Scientist: The target is a DUF7352 domain-containing protein from Tsukamurella: MSRVVWKFTVPVTDRATVLMDAHLLKWLHVESAGPDMLTVWALVRPAADGNARRYVLHVHGTGHTLSERAGRHVGSVSWHGIKTTDLLAGPVAEPIVFVWHVFAETGTELGIGTAA

The starting antibody Fv, with heavy (HC) and light (LC) chains each numbered sequentially, is: VH: DVQLQESGPSLVKPSQTLSLTCSVTGDSVARNYWSWIRKFPGNRLEYMGYVDDRGEATYNPSLKSRISITRDTSKNQYYLDLNSVTTEDTATYYCANYFGKYWGQGTLVTVSA VL: DIVLTQSPATLSVTPGNSVSLSCRASQSVNQKLHWYQQKSHESPRLLIKYVNLLESGIPSRFRGRGRGTRFRLSINSVETEDFGMYFCQQADRPPFTFGGGTKLEIK

Colleague: All structures and outcomes here come from comparing computed predictions, not from measurements.

Scientist: The first step makes HC R to Q at position 54, LC Q to F at position 31 and LC K to W at position 49. HC R54 lies against the like-charged target R54, LC Q31 has no steady contact, and LC K49 salt-bridges target D21 and hydrogen-bonds the target A47 backbone. What happens?

Colleague: The variant is a poorer predicted binder, with no reliable placement on the target. The lost salt bridge may contribute, but the replacements cannot be separated.

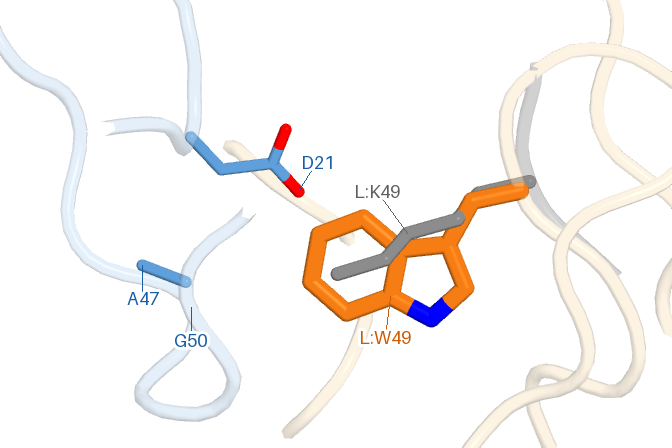
LC K to W at position 49, overlaid on the earlier pose near target D21, A47 and G50, with the old side chain gray, the new orange and target residues blue. These views use one predicted model apiece and draw its polar contacts as dashes; a bond that most other predictions lack is treated as absent in the text.

Scientist: What about HC Y to R at position 33 and D to I at position 52? HC Y33 touches target L19 and A52 and hydrogen-bonds target R54, which HC D52 salt-bridges.

Colleague: They are expected to reduce affinity. No dependable complex emerges, plausibly because adding a positive charge and removing a negative one repels target R54.

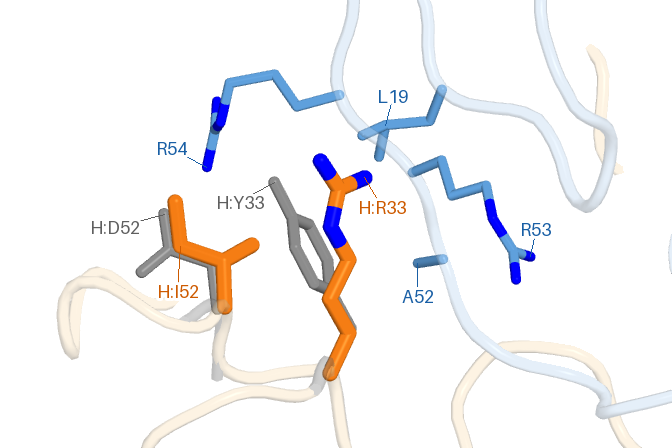
HC Y to R at position 33 and D to I at position 52, overlaid on the earlier pose near target L19, A52 and R54.

Scientist: And Y to R at both HC position 98 and LC position 50? The HC tyrosine rests against target L19 and A52, the LC one against target W6 and D21.

Colleague: Predicted binding is poorer, and the placement uncertain. Arginines probably substitute badly for rings covering nonpolar surface.

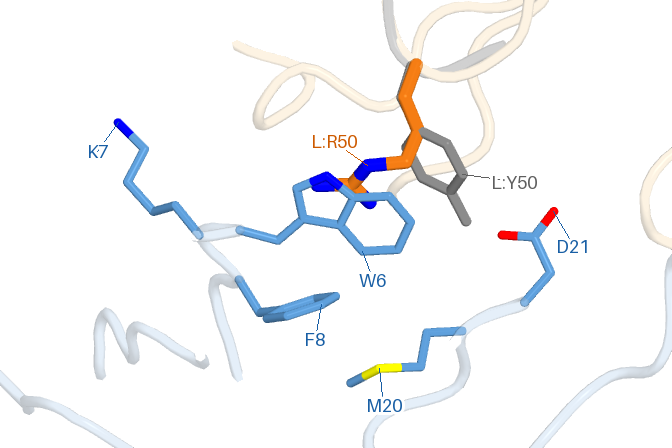
LC Y to R at position 50, overlaid on the earlier pose near target W6 and D21.

Scientist: What does LC Q to V at position 31 do alone, given that the glutamine has no steady partner?

Colleague: It makes a poorer predicted binder with no settled binding mode. The contacts do not explain why.

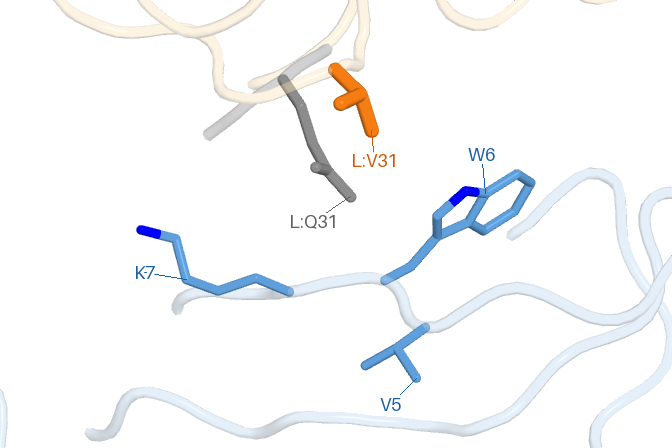
LC Q to V at position 31, near target V5, W6 and K7.

Scientist: Next come HC F to W at position 99, HC K to D at position 101 and LC Y to L at position 50. The phenylalanine touches target L19, M20, D21 and A52, the lysine target A48 through G50, and the tyrosine target W6 and D21.

Colleague: Affinity is expected to fall. The geometry is unresolved, though an aspartate near target D49 could be repelled.

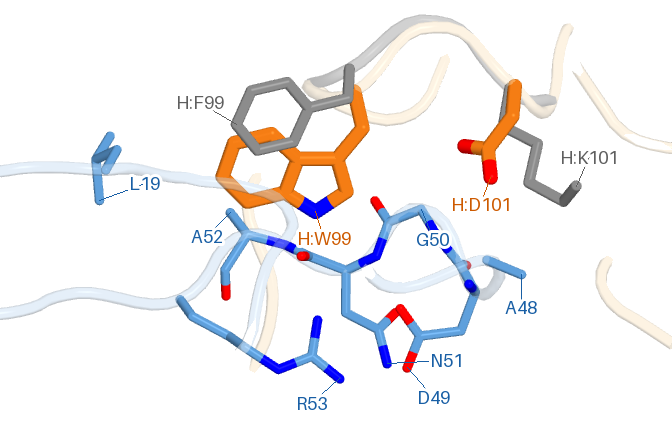
HC F to W at position 99 and K to D at position 101, overlaid on the earlier pose near target L19, D49 and A52.

Scientist: And HC F to W at position 99 by itself?

Colleague: That too is a poorer predicted binder without a trustworthy placement. The larger ring may not fit between target L19, M20, D21 and A52. The starting design remains the running best.

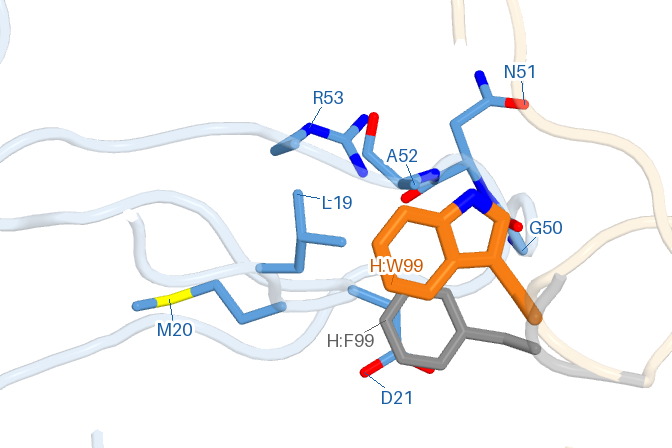
HC F to W at position 99, overlaid on the earlier pose near target L19, M20, D21 and A52.

Scientist: Suppose HC R to Y at position 54, facing target R54, accompanies LC Q to N at position 31, which lacks a steady contact.

Colleague: The pair is expected to enhance affinity and becomes the running best. HC Y54 lies against target R54, and LC N31 meets target W6. Relieved charge repulsion and the added contact could each help.

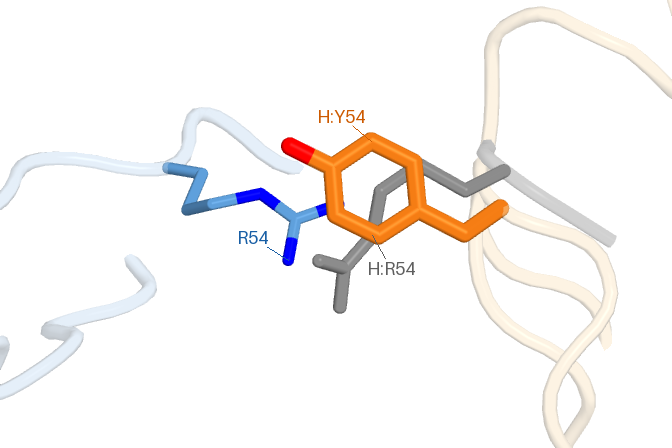
HC R to Y at position 54, beside target R54.

Scientist: On that design, what about HC Y to F at position 33? The tyrosine covers target L19 and A52 and hydrogen-bonds target R54.

Colleague: This is a better predicted binder and carries forward. HC F33 keeps the nonpolar contacts without the hydrogen bond, while HC D52 regains its salt bridge to target R54 and HC Y98 its contact with target A52. Removing the hydroxyl may let that arginine settle against the aspartate.

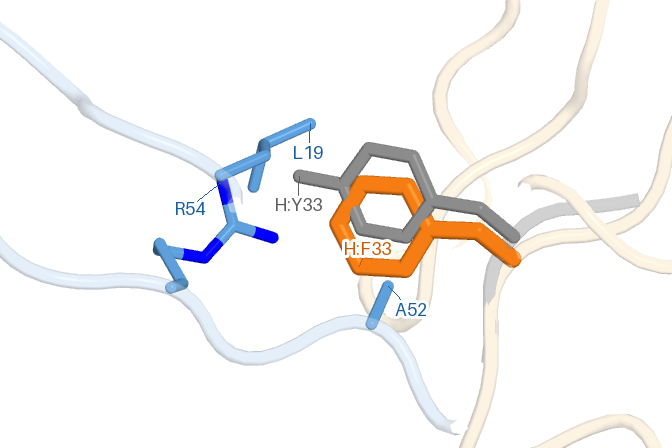
HC Y to F at position 33, near target L19, A52 and R54.

Scientist: How about LC V to I at position 51, where valine has no steady target contact?

Colleague: Predicted affinity is essentially unchanged, so valine stays. Isoleucine also finds no partner, although LC N30 gains contact with target K7.

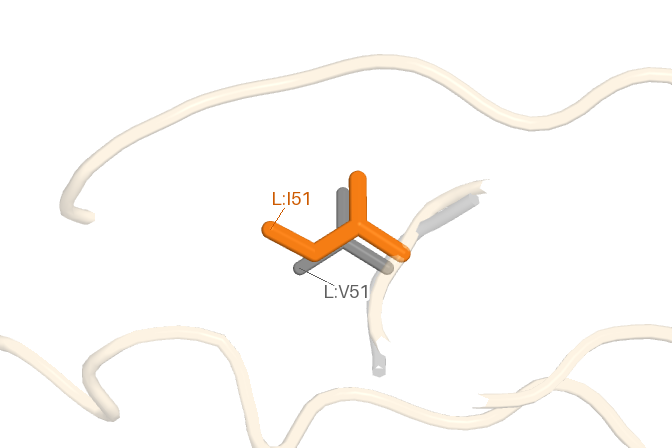
LC V to I at position 51, with no target residue close enough to draw.

Scientist: The next step makes HC D to M at position 27, D to L at position 53 and Y to R at position 98. The old residues respectively graze target N51, salt-bridge target R54, and cover target L19 and A52.

Colleague: This is expected to reduce affinity greatly, and no convincing complex forms. Losing a salt bridge and an aromatic contact together is a likely cause.

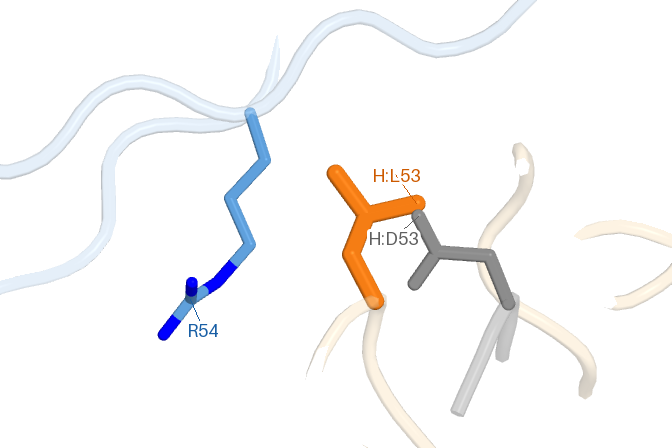
HC D to L at position 53, near target R54.

Scientist: What of HC Y to L at position 98 with LC K to V at position 49? The tyrosine contacts target L19 and A52, and the lysine holds target D21 and A47.

Colleague: The result is a far poorer predicted binder. HC L98 retains only target A52, LC V49 has no steady partner, and HC K101 releases target A48 and G50. HC N97 gains contacts along that loop, apparently too little to compensate.

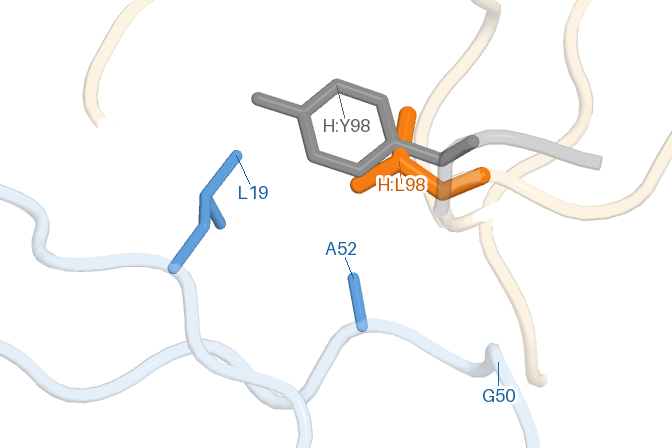
HC Y to L at position 98, near target L19, G50 and A52.

Scientist: Now take LC A to L at position 91, P to E at position 94 and F to P at position 96. None of these CDR-L3 residues steadily touches the target.

Colleague: Together they are expected to enhance affinity greatly, giving a new running best. They still make no steady contact, but HC F33 now touches target R54, HC Y54 hydrogen-bonds it, and LC N30 meets target K7. The effect may be indirect, through loop shape or chain pairing, and no single replacement can be credited.

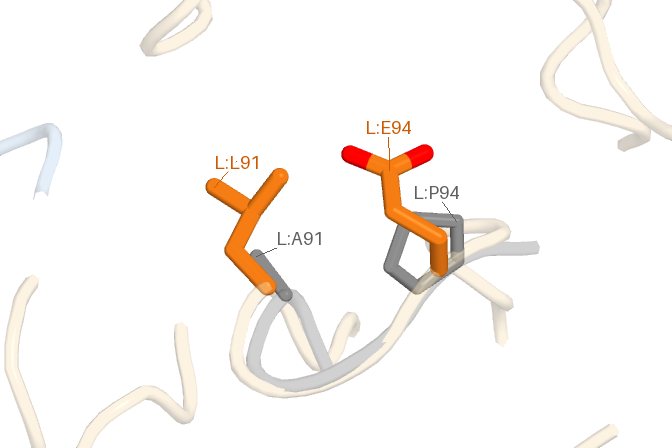
LC A to L at position 91 and P to E at position 94, with no target residue close enough to draw.

Scientist: What does LC V to I at position 51 do in this background, with the valine still lacking a partner?

Colleague: Here it is expected to reduce affinity. Isoleucine makes no steady contact, HC F33 loses target R54, LC N30 gains target F8, and LC K32 switches its backbone partner from target K7 to L19. The extra bulk may shift the interface in a way that depends on the background.

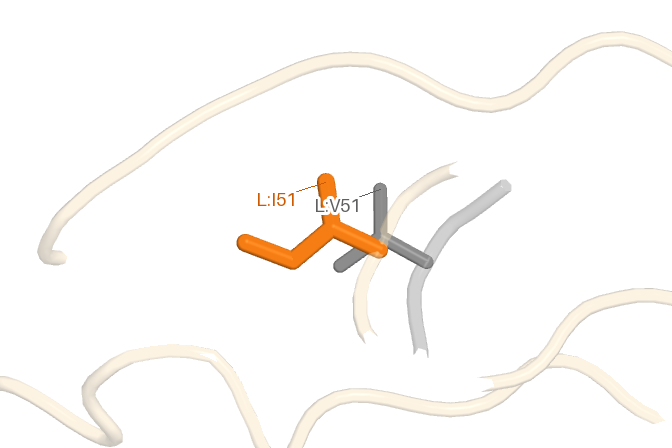
LC V to I at position 51, with no target residue within drawing range.

Scientist: And HC F to L at position 33, where the ring touches target L19, A52 and R54?

Colleague: Predicted binding is about level, so phenylalanine stays. Leucine keeps target L19 and A52 but not R54, and HC Y54 loses its hydrogen bond. Covering the nonpolar patch seems to be this position's main job.

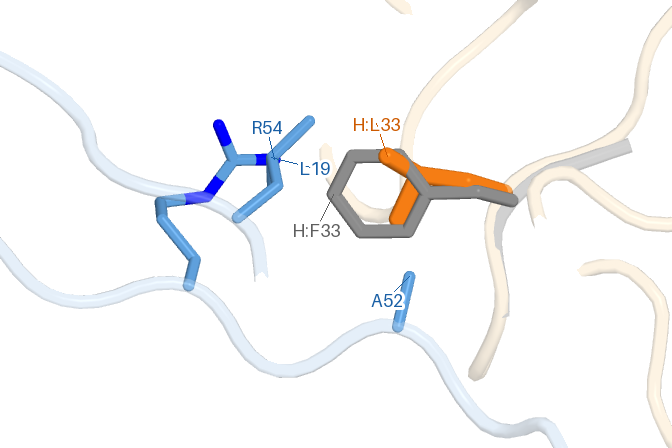
HC F to L at position 33, near target L19, A52 and R54.

Scientist: Consider HC Y to L at position 50, HC F to Y at position 99 and LC K to I at position 49. The tyrosine grazes target L19, the phenylalanine touches target M20, D21 and A52, and the lysine holds target D21 and A47.

Colleague: Expected affinity drops sharply, with no reliable arrangement. Isoleucine cannot form the salt bridge, and the added hydroxyl may crowd a snug site.

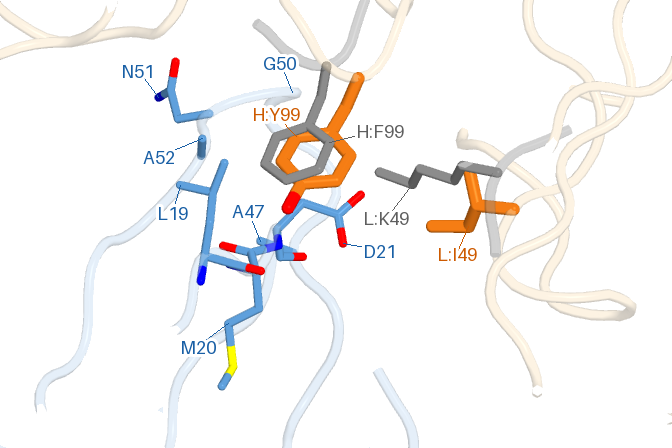
HC F to Y at position 99 and LC K to I at position 49, near target M20, D21, A47 and A52.

Scientist: What about HC Y to N at position 54 and N to H at position 97? The old residues hydrogen-bond target R54 and the target G50 backbone, respectively.

Colleague: That is a much poorer predicted binder. HC N54 only brushes the arginine, and HC H97 touches target G50 without a hydrogen bond. These losses probably outweigh the hydrogen bonds gained from HC N32 to target N51 and LC Y50 to target D21.

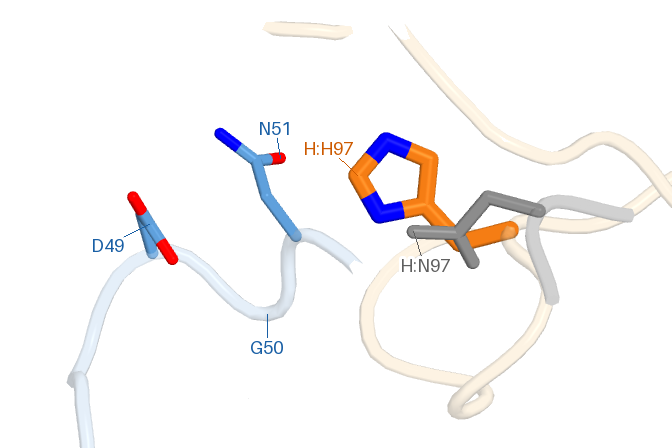
HC N to H at position 97, near target D49, G50 and N51.

Scientist: How does LC K to Q at position 32 fare? The lysine lies against target F8 and hydrogen-bonds the target K7 backbone.

Colleague: Predicted affinity holds roughly steady, and the running best stands. Glutamine keeps only target F8, but LC N30 gains that contact too and LC D92 hydrogen-bonds target T9, perhaps offsetting the loss.

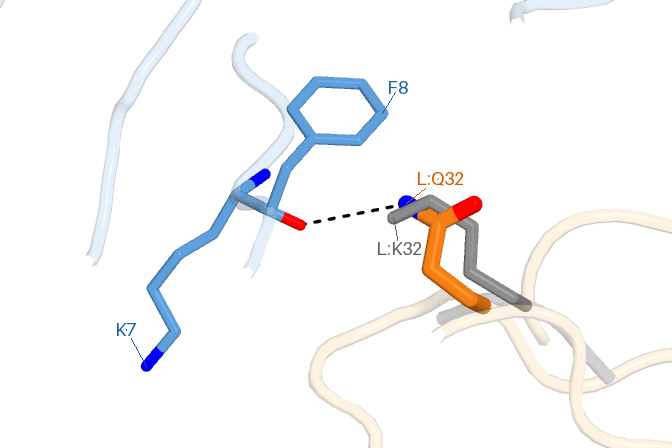
LC K to Q at position 32, near target K7 and F8.

Scientist: And HC D to N at position 52, where the aspartate salt-bridges target R54?

Colleague: This alone is expected to reduce affinity greatly. Asparagine hardly touches the arginine. Since the two side chains are similar in size, the negative charge is probably what matters.

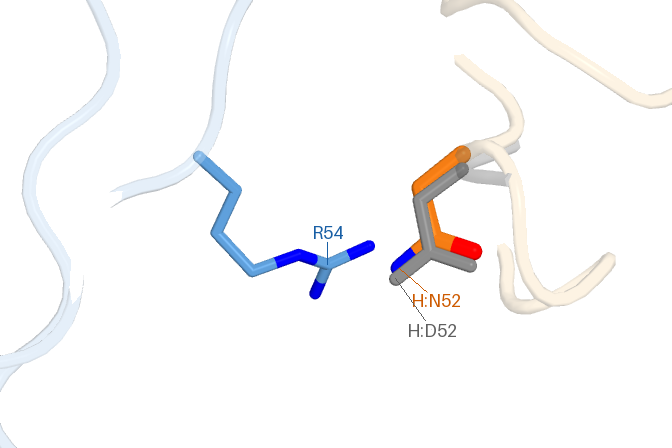
HC D to N at position 52, near target R54.

Scientist: Which design is best overall?

Colleague: The one carrying HC F33 and Y54 with LC N31, L91, E94 and P96. It is a far better predicted binder than the start, with a confidently modelled interface: VH: DVQLQESGPSLVKPSQTLSLTCSVTGDSVARNFWSWIRKFPGNRLEYMGYVDDYGEATYNPSLKSRISITRDTSKNQYYLDLNSVTTEDTATYYCANYFGKYWGQGTLVTVSA VL: DIVLTQSPATLSVTPGNSVSLSCRASQSVNNKLHWYQQKSHESPRLLIKYVNLLESGIPSRFRGRGRGTRFRLSINSVETEDFGMYFCQQLDREPPTFGGGTKLEIK

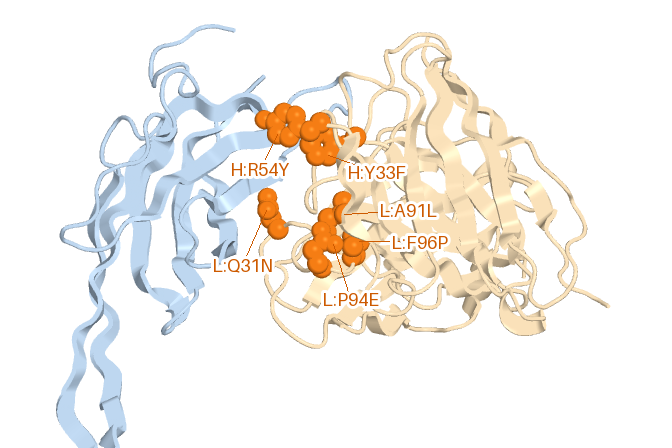
The whole final complex, with the target pale blue, the binder pale orange and side chains that differ from the start as orange spheres.

Scientist: So what does this target want from a binder?

Colleague: The predictions favor surrounding target R54 with acids and a neutral ring: HC D52, D53 and Y54, with the clearest evidence for D52. Around target L19, M20 and A52, they favor phenylalanine or leucine at HC position 33, alongside the rings of HC Y98 and F99. They also favor LC L91, E94 and P96 as a group, despite their lack of steady target contact.

On evidence from combined replacements, the preferred design has positive LC K49 against target D21, LC N31 and aromatic Y50 against target W6, and HC N97 and K101 hydrogen-bonding the target backbone at G50 and A48. The predictions argue against placing positive charge near target R54, removing salt bridges, swapping interface tyrosines for arginine, enlarging HC F99 or putting valine at LC position 31.